Student: The target is a bacterial Rieske domain-containing protein: MSETWHRVAAAADIPEGRMQGFEIDGRDVVVCNSREGWFALDNVCTHAYARMHEGRLRGCRLICPLHGASFDVRDGSVLGAPATTPLATYPVRVVDGQVEVSLPSPAD
The starting antibody Fv is: VH: QVQLQQSGAELMKPGASVKISCKATGYTFDFPYNEWVKQRPGHGLEWIGEISLDIGYTNYNEKFKGKATFTADTSSNTAYMQLSSLTSEDSAVYYCARTYEIGDIEELYWGQGTSVTVSS VL: DIKMTQSPSSMYASLGERVTITCKASQDITKYLSWFQQKPGKSPKTLIYRASSLADGVPSRFSGSGSGQDYSLTISSLEYEDMGIYYCLQGWDDTSTFGSGTKLEIK

Folding the sequences together gives this model.
Amino acid sequence: MSETWHRVAAAADIPEGRMQGFEIDGRDVVVCNSREGWFALDNVCTHAYARMHEGRLRGCRLICPLHGASFDVRDGSVLGAPATTPLATYPVRVVDGQVEVSLPSPAD
Amino acid sequence: QVQLQQSGAELMKPGASVKISCKATGYTFDFPYNEWVKQRPGHGLEWIGEISLDIGYTNYNEKFKGKATFTADTSSNTAYMQLSSLTSEDSAVYYCARTYEIGDIEELYWGQGTSVTVSS
Amino acid sequence: DIKMTQSPSSMYASLGERVTITCKASQDITKYLSWFQQKPGKSPKTLIYRASSLADGVPSRFSGSGSGQDYSLTISSLEYEDMGIYYCLQGWDDTSTFGSGTKLEIK
């Protein structure tokens, strides 16, 4: 089945080193513009309810605002406690100056 | 407490490479990140980058990409920084420091510094 | 990179005097700013983290304040042991940046 691409923002609205949260088909997603490229992940910290876009991005390290849990944006892997479960990641691309995120089609 | 011991002073020729070690002892479990800092004579401090000793994650100041390379040996609790293609601009004291997170935590443990002198 | 403008570059002050050192960031760093003291021939020592939190073992005459782009370190009553060079460091973005330093001397 083909993936569904969602246009979420102009790329210029998310400068390098910054990130934004988006609700896309009921999913809370954070989009990061790192020095190593664009990445998209679940926006809810796996340790406790906190939105990752309210934290900070340091290199490829995404840091939760609540307890400092951190994740590698490239693959969602845990980089720092107290998290123990990775964040899910999603494909992201920039087309005609627009950021697009691919999510699995909804399956009810 | 964490204590950091760096390797000794180095006198180097232009174009060579040098590898500086930073061995941590004491309670290091809560301080997985090793920071590297440069201080040239008469200049201030300059952040080079960091490595996580637990998982090998690296983050470099863009200015030092291609100049500095970080590695670590988890079994000996030792971080390394290699400086390549040395020039007189690389003559400095280099510090390592161990922390949980730079900029957000009070406990940042510093090594004694390693002097690198590149002959002109 | 986030530029840190630290001032003054050097100063003289008297014992017991109130001393203030400032750092201005080129963008909002949301209080991710630390202050360090470096005495001659020694490694730096953390004084303040997260803009205003006093590091363990640091005398209470040191305090930090600020938000957004503007931050300051204050020594409420200068003591002889406070001579040295003071640096700020932002830890907000993907590249940490030190201020240029402030040399504090006692007259």
């Amino acid at each position: 089945m083909s993936e569904t691409w969602h246009r979420v923002a102009a790329a210029a609205d998310i400068p390098e080193g910054r990130m934004q949260g988006f609700e896309i088909d009921g999913r809370d997603v954070v989009v990061c513009n790192s020095r190593e490229g664009w990445f998209a992940l679940d926006n809810v910290c796996t340790h406790a309810y906190a939105r990752m876009h309210e934290g900070r991005l340091r290199g490829c390290r995404l840091i939760c605002p609540l307890h400092g849990a951190s994740f590698d944006v490239r693959d969602g892997s845990v980089l720092g406690a107290p998290a123990t479960t990775p964040l899910a990641t999603y494909p992201v691309r920039v087309v005609d100056g627009q950021v697009e995120v691919s999510l699995p089609s909804p399956a009810d | 407490q964490v204590q950091l011991q760096q390797s000794g002073a180095e006198l180097m020729k232009p174009g060579a490479s040098v590898k500086i070690s930073c061995k941590a002892t004491g309670y290091t479990f809560d301080f997985p990140y090793n920071e590297w800092v440069k201080q040239r004579p008469g200049h201030g401090l300059e952040w080079i980058g960091e490595i996580s000793l637990d998982i090998g994650y690296t983050n470099y100041n863009e200015k030092f990409k291609g100049k500095a390379t970080f590695t670590a040996d988890t079994s000996s609790n030792t971080a390394y920084m290699q400086l390549s293609s040395l020039t007189s601009e690389d003559s400095a004291v280099y510090y390592c420091a161990r922390t949980y997170e730079i900029g957000d935590i009070e406990e940042l443990y510093w090594g004694q510094g390693t002097s690198v002198t590149v002959s002109s | 990179d986030i530029k840190m403008t630290q001032s003054p570059s050097s100063m003289y002050a008297s014992l017991g005097e109130r001393v203030t050192i400032t750092c201005k960031a080129s963008q909002d760093i949301t209080k991710y700013l630390s202050w360090f003291q470096q005495k001659p021939g020694k490694s730096p020592k953390t004084l303040i983290y997260r803009a205003s939190s006093l590091a363990d073992g640091v005398p209470s005459r040191f305090s930090g304040s600020g938000s957004g782009q503007d931050y300051s370190l204050t020594i409420s009553s200068l003591e002889y042991e406070d001579m040295g060079i003071y640096y700020c460091l932002q830890g907000w973005d993907d590249t940490s940046t030190f201020g240029s330093g402030t040399k504090l001397e006692i007259k």
Where do they meet?

Tutor: At strands and loops rich in arginine, including R18, R35, R56, R58 and R61, with L79 offering a hydrophobic surface. HC and LC mark the binder's heavy and light chains, each numbered sequentially; unmarked residues are the target's. All structures and binding effects here are computed, not measured.

Student: The first trial is HC E101S + LC Y32E + LC T95E. HC E101 forms a salt bridge with R56, LC Y32 rests against R56, and LC T95 hydrogen-bonds to R35. What's the predicted effect on binding?

Tutor: Strongly negative. No reliable pose emerges. Disturbing both partners of R56 may be costly, but the swaps can't be separated.

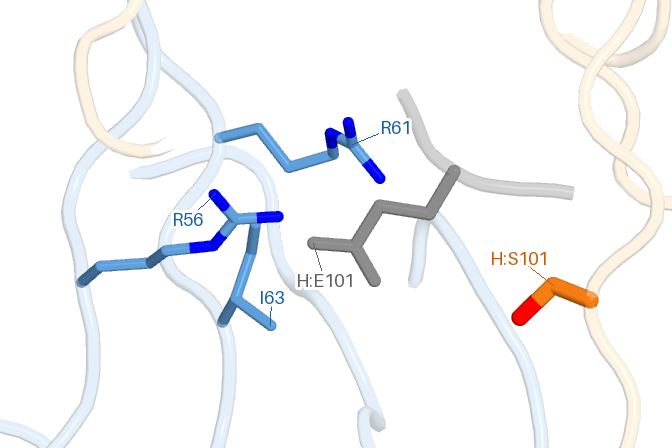
HC E101S overlaid on the parent's pose near R56, R61 and I63, with the old side chain gray, the new orange and target residues blue. These views use one predicted model apiece and draw its polar contacts as dashes; the discussion ignores those that don't recur across predictions.

Student: In HC Y57K + LC Y32I + LC D93N, HC Y57 hydrogen-bonds to the backbone of R58, C60 and R61, LC Y32 touches R56, and LC D93's backbone bonds to R58. Does this hurt predicted binding?

Tutor: Yes, badly, and the pose is again uncertain. Lysine probably can't replace tyrosine's ring and hydroxyl among these arginines.

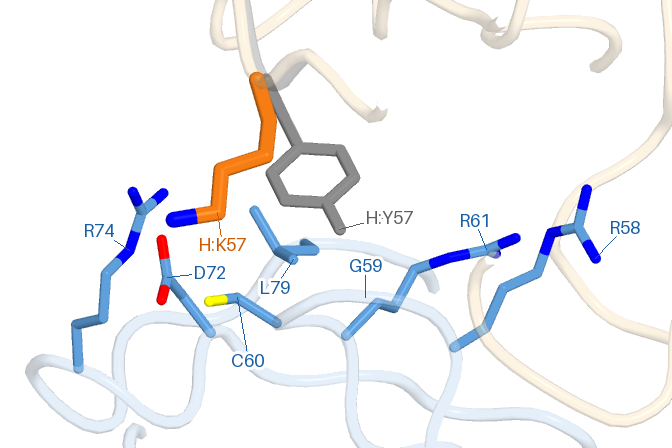
HC Y57K overlaid on the parent's pose near R58, C60 and R61.

Student: HC S52, in CDR-H2, has no lasting contact. What does HC S52I do to predicted affinity?

Tutor: Raises it. Isoleucine lies against R61, plausibly covering its hydrocarbon stretch. The pose also shifts, with HC Y57 trading some contacts for E36. This becomes the parent sequence, on which further swaps are made.

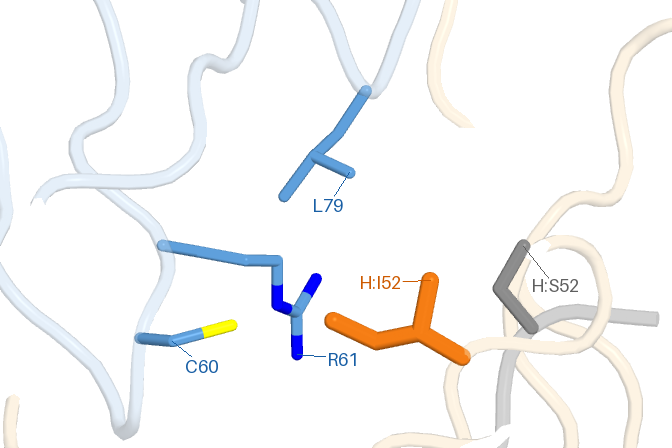
HC S52I with C60, R61 and L79.

Student: HC E106, in CDR-H3, now has a salt bridge with R56. What's the modelled effect of HC E106Q?

Tutor: Strongly negative. Glutamine only grazes R56, and HC I52 loses R61. Since the shape hardly changes, the charge seems to be what matters.

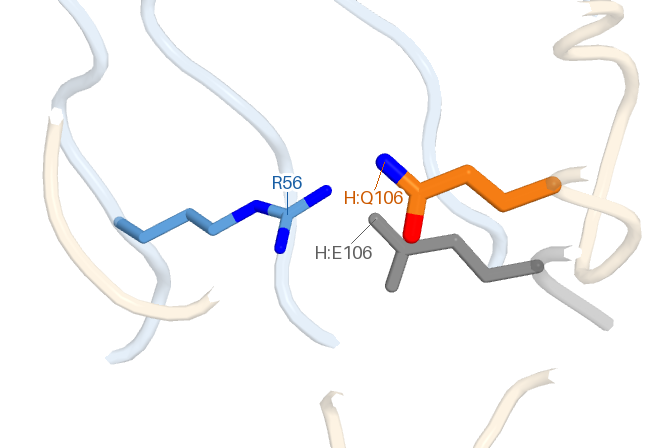
HC E106Q with R56.

Student: Next is HC Y33L + HC I55K + LC D93L. HC Y33 contacts R61 and S70, HC I55 touches L79, and LC D93's backbone bonds to R58. Does this hurt predicted binding?

Tutor: No, it helps, and all three enter the parent sequence. LC L93 nestles against R18, R56 and L57, HC K55 keeps L79, and HC L33 just brushes R61. HC Y57 regains its backbone bonds to R58 and R61. Added nonpolar contact may explain the gain, though no swap is isolated.

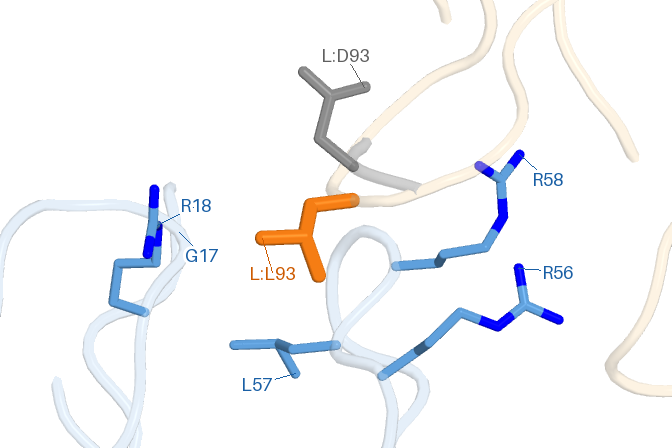
LC D93L with R18, R56 and L57.

Student: What does HC K55L + HC G103Y + LC L93W do to expected affinity? HC K55 touches L79, HC G103 skims G68, and LC L93 meets R18, R56 and L57.

Tutor: Lowers it. HC L55 keeps L79, HC Y103 finds no partner, and LC W93 retains only R18. Tryptophan may be too bulky to fit like leucine.

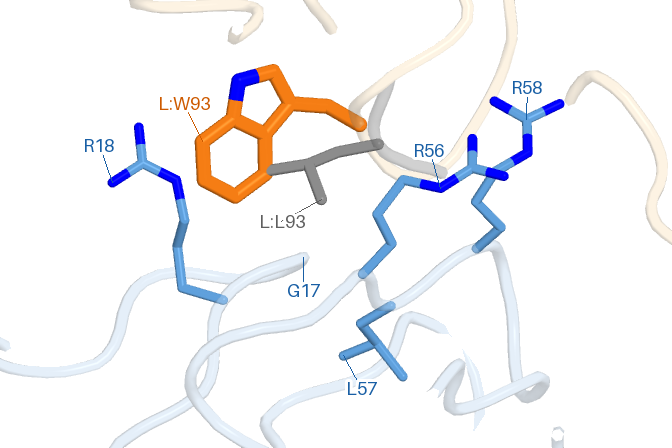
LC L93W with R18, R56 and L57.

Student: In LC Y32K + LC G91T + LC D94Q, LC Y32 touches R56, LC G91's backbone bonds to R56 and R58, and LC D94 pairs with R35. The predicted effect?

Tutor: Negative. LC T91 keeps the backbone bonds, but LC Q94 touches R35 without a salt bridge, and LC K32 brings positive charge beside R56. Either could contribute.

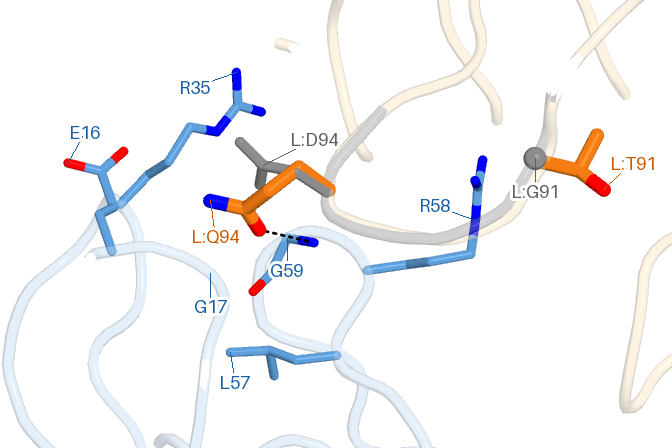
LC D94Q + LC G91T with R35, L57 and R58.

Student: Does HC D104R + LC L93V + LC S96R hurt modelled binding? HC D104 has no regular partner, LC L93 meets R18, R56 and L57, and LC S96 hydrogen-bonds to R58.

Tutor: Yes. HC R104 stays unengaged, the shorter LC V93 hardly reaches the target, and LC R96 presses against R58. Lost packing and repulsion probably outweigh R58's new salt bridges with HC E101 and HC E106.

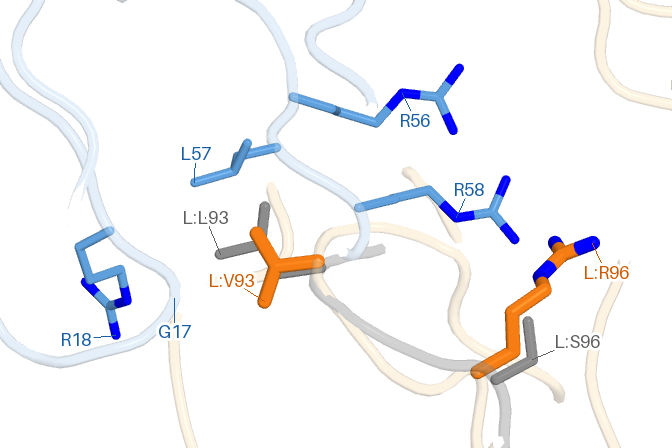
LC L93V + LC S96R with R18, R56 and R58.

Student: In HC E50Q + HC Y57M + LC S96F, HC E50 pairs with R58 and R61, HC Y57 bonds to the target's backbone, and LC S96 bonds to R58. What happens to predicted affinity?

Tutor: It drops sharply, and the pose moves. HC Q50 disengages, HC M57 keeps only L79, and LC F96 touches R58 without hydrogen-bonding. Stripping polar partners from this strand is the likely cost.

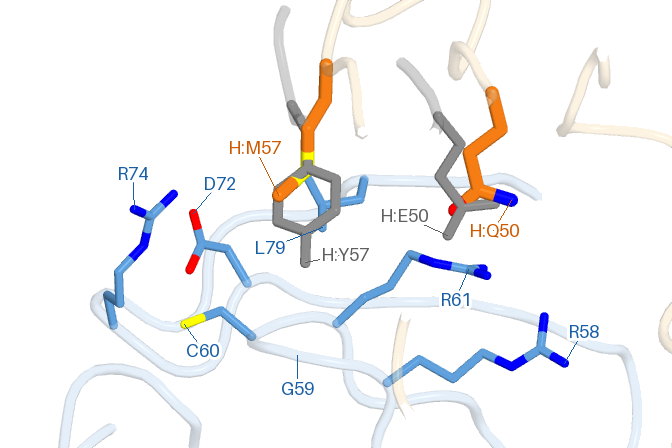
HC Y57M + HC E50Q with R58, R61 and L79.

Student: HC P32, in CDR-H1, makes no steady contact. What's the predicted effect of HC P32D?

Tutor: Neutral. Aspartate finds no partner either, so its charge presumably goes unused. The parent sequence stays.

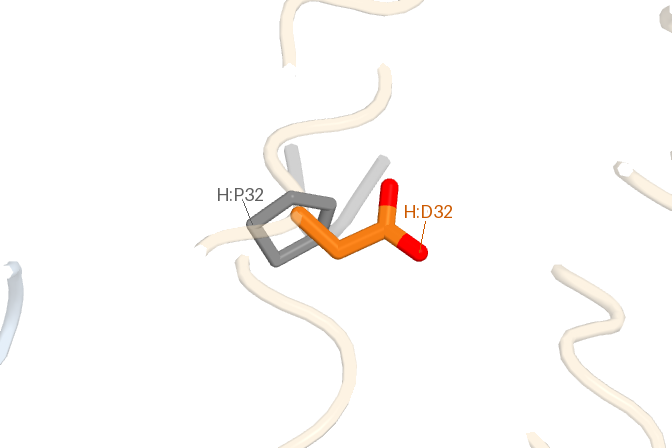
HC P32D, with no target residue near enough to draw.

Student: Does HC I52S + HC E101F + HC I102Y hurt expected binding? HC I52 touches R61; the other two currently lack stable contacts.

Tutor: Yes. HC S52 merely brushes L79, HC F101 meets G68, and HC Y102 engages nothing. Undoing the earlier isoleucine gain probably contributes, and LC D94 also loses its salt bridge with R35.

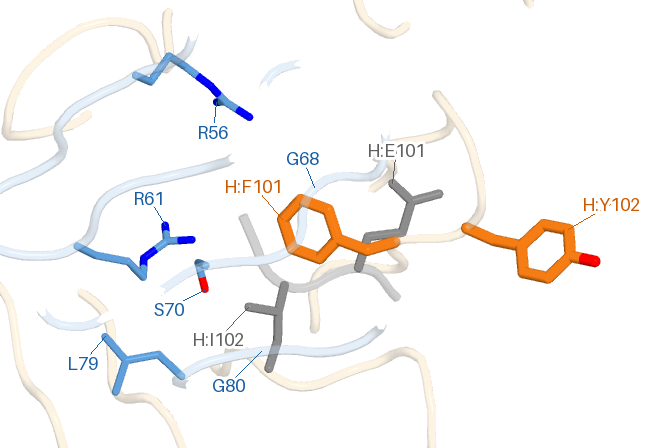
HC E101F + HC I102Y with R56, R61 and G68.

Student: In HC I105R + LC G91R + LC D94N, HC I105 is unengaged, LC G91's backbone bonds to R56 and R58, and LC D94 pairs with R35 and bonds to L57 and G59. What does this do to predicted affinity?

Tutor: Raises it, giving a new parent sequence. HC R105 stays unengaged. LC R91 keeps the backbone bonds despite like charge near R56. LC N94 loses the salt bridge but still contacts R35, L57 and G59, and LC T95's backbone gains a bond to R58. These contacts don't clearly explain the improvement.

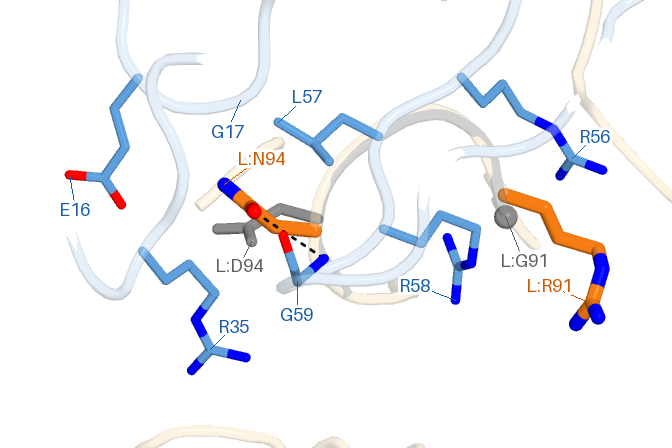
LC D94N + LC G91R with R35, R56 and R58.

Student: What's the computed effect of HC Y57N + LC N94T + LC S96L? HC Y57 bonds along R58, C60 and R61, LC N94 contacts R35, L57 and G59, and LC S96 bonds to R58.

Tutor: Strongly negative. HC N57 bonds to D72 instead, LC T94 makes only glancing contacts, and LC L96 touches R58 without bonding. The hydrogen-bond network around R58 apparently unravels.

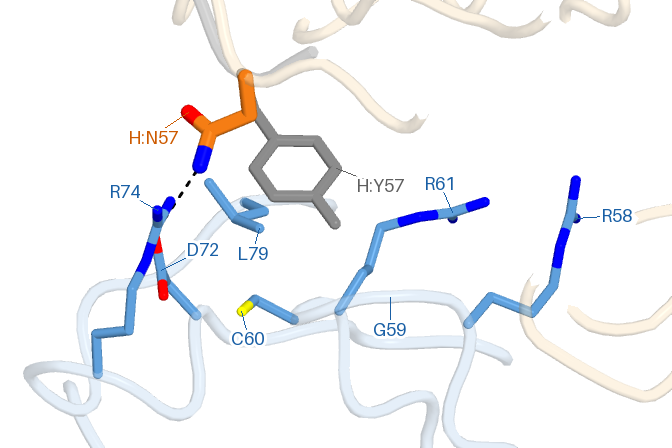
HC Y57N with R58, D72 and L79.

Student: In HC I102V + HC G103L + HC D104G, HC I102 skims H67, HC G103's backbone bonds to H67, and HC D104 skims L66. Does this hurt predicted binding?

Tutor: Yes. HC V102 still skims H67, HC L103 keeps the bond and adds packing, and HC G104 loses touch. The contacts offer little explanation; moving the glycine might alter the loop's preferred shape.

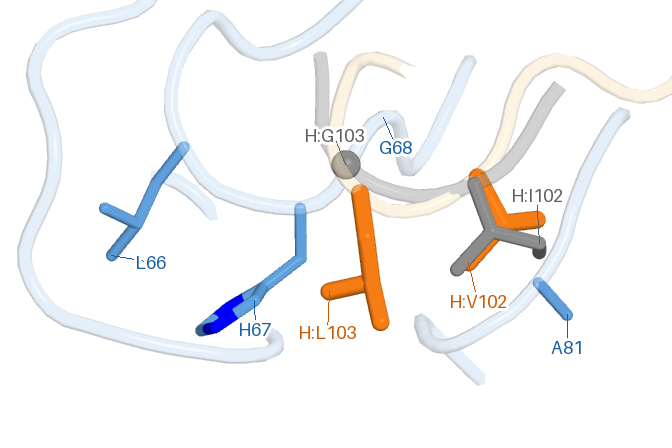
HC G103L + HC I102V with L66, H67 and G68.

Student: HC N59 hydrogen-bonds to R35. What does HC N59F do to modelled affinity?

Tutor: Lowers it greatly. Phenylalanine settles against G59, while R35 also loses its bond to HC Y60's backbone and its salt bridge with HC E62. A compact polar residue seems to hold that cluster together.

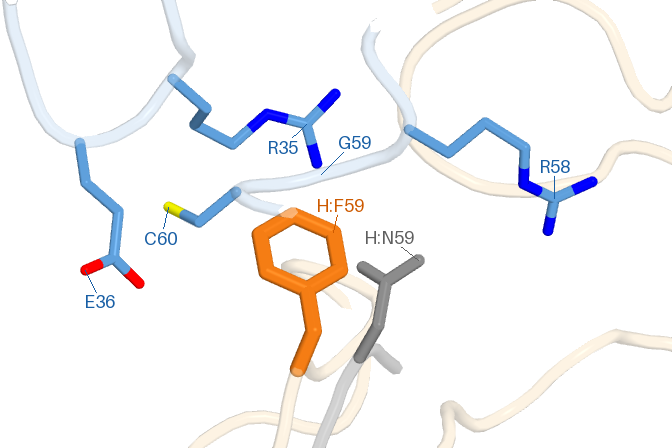
HC N59F with R35, R58 and G59.

Student: LC N94, in CDR-L3, contacts R35, L57 and G59. What's the predicted effect of LC N94Y?

Tutor: Negative. Tyrosine keeps backbone bonds to L57 and G59 and reaches E16 and G17, but R35 loses its bonds to HC N59 and HC Y60. The ring may nudge R35 away from them.

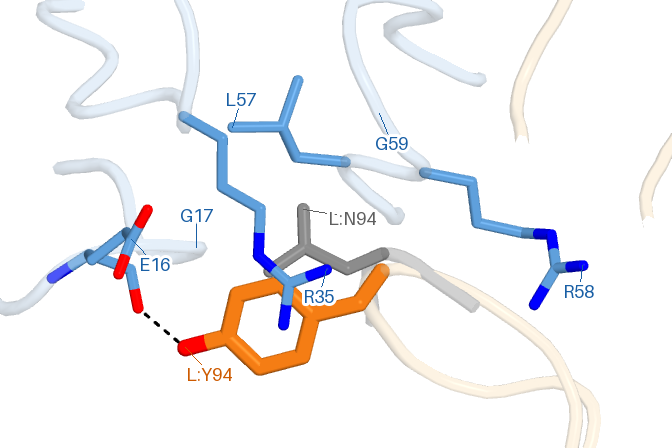
LC N94Y with E16, G17 and R35.

Student: Does HC N59R + LC R91F + LC L93N hurt expected binding? HC N59 bonds to R35, LC R91's backbone bonds to R56 and R58, and LC L93 touches G17 and R18.

Tutor: Yes, severely, leaving no trustworthy pose. A bulky cation replacing R35's partner is a plausible cause, though the other swaps may share the blame.

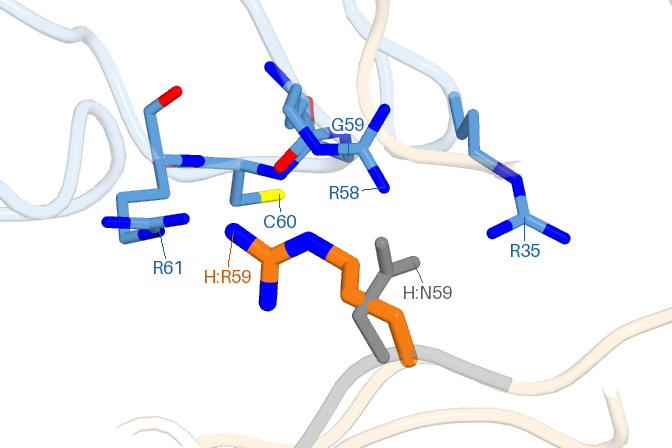
HC N59R overlaid on the parent's pose near R35, R58 and R61.

Student: Which design comes out best overall?

Tutor: The one carrying HC Y33L + HC S52I + HC I55K + HC I105R + LC G91R + LC D93L + LC D94N. Its modelled interface is confident, and it is predicted to bind far better than the start: VH: QVQLQQSGAELMKPGASVKISCKATGYTFDFPLNEWVKQRPGHGLEWIGEIILDKGYTNYNEKFKGKATFTADTSSNTAYMQLSSLTSEDSAVYYCARTYEIGDREELYWGQGTSVTVSS VL: DIKMTQSPSSMYASLGERVTITCKASQDITKYLSWFQQKPGKSPKTLIYRASSLADGVPSRFSGSGSGQDYSLTISSLEYEDMGIYYCLQRWLNTSTFGSGTKLEIK

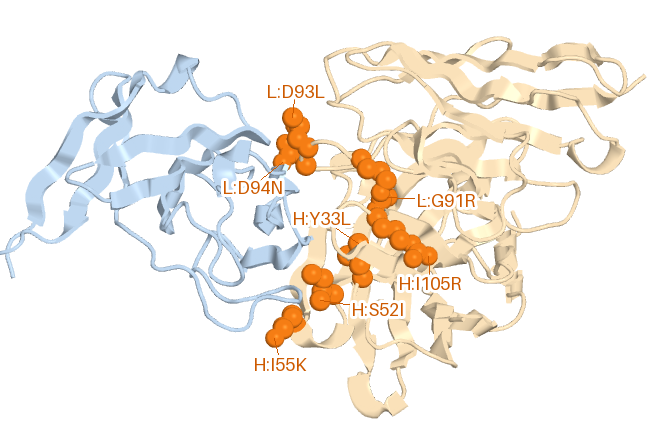
The final complex, target pale blue and binder pale orange, with changed side chains as orange spheres.

Student: So what does this target want from a binder?

Tutor: The predictions favor well-placed partners for its arginines: acidic HC E106 for R56, and compact, polar HC N59 for R35. Single swaps support both, along with isoleucine at HC 52 and asparagine over tyrosine at LC 94.

Combined swaps suggest keeping acidic HC E50 and small, polar LC S96 for R58, HC Y57's ring and hydroxyl along C60 and R61, aromatic LC Y32 against R56, and leucine at LC 93 near R18.

They disfavor neutralizing HC E106, crowding R35 with large side chains, and trading hydrogen bonds around R58 for hydrophobic contact. Positive charge at LC 32 or LC 96 also looks risky, although it is tolerated at LC 91, where the backbone does the bonding.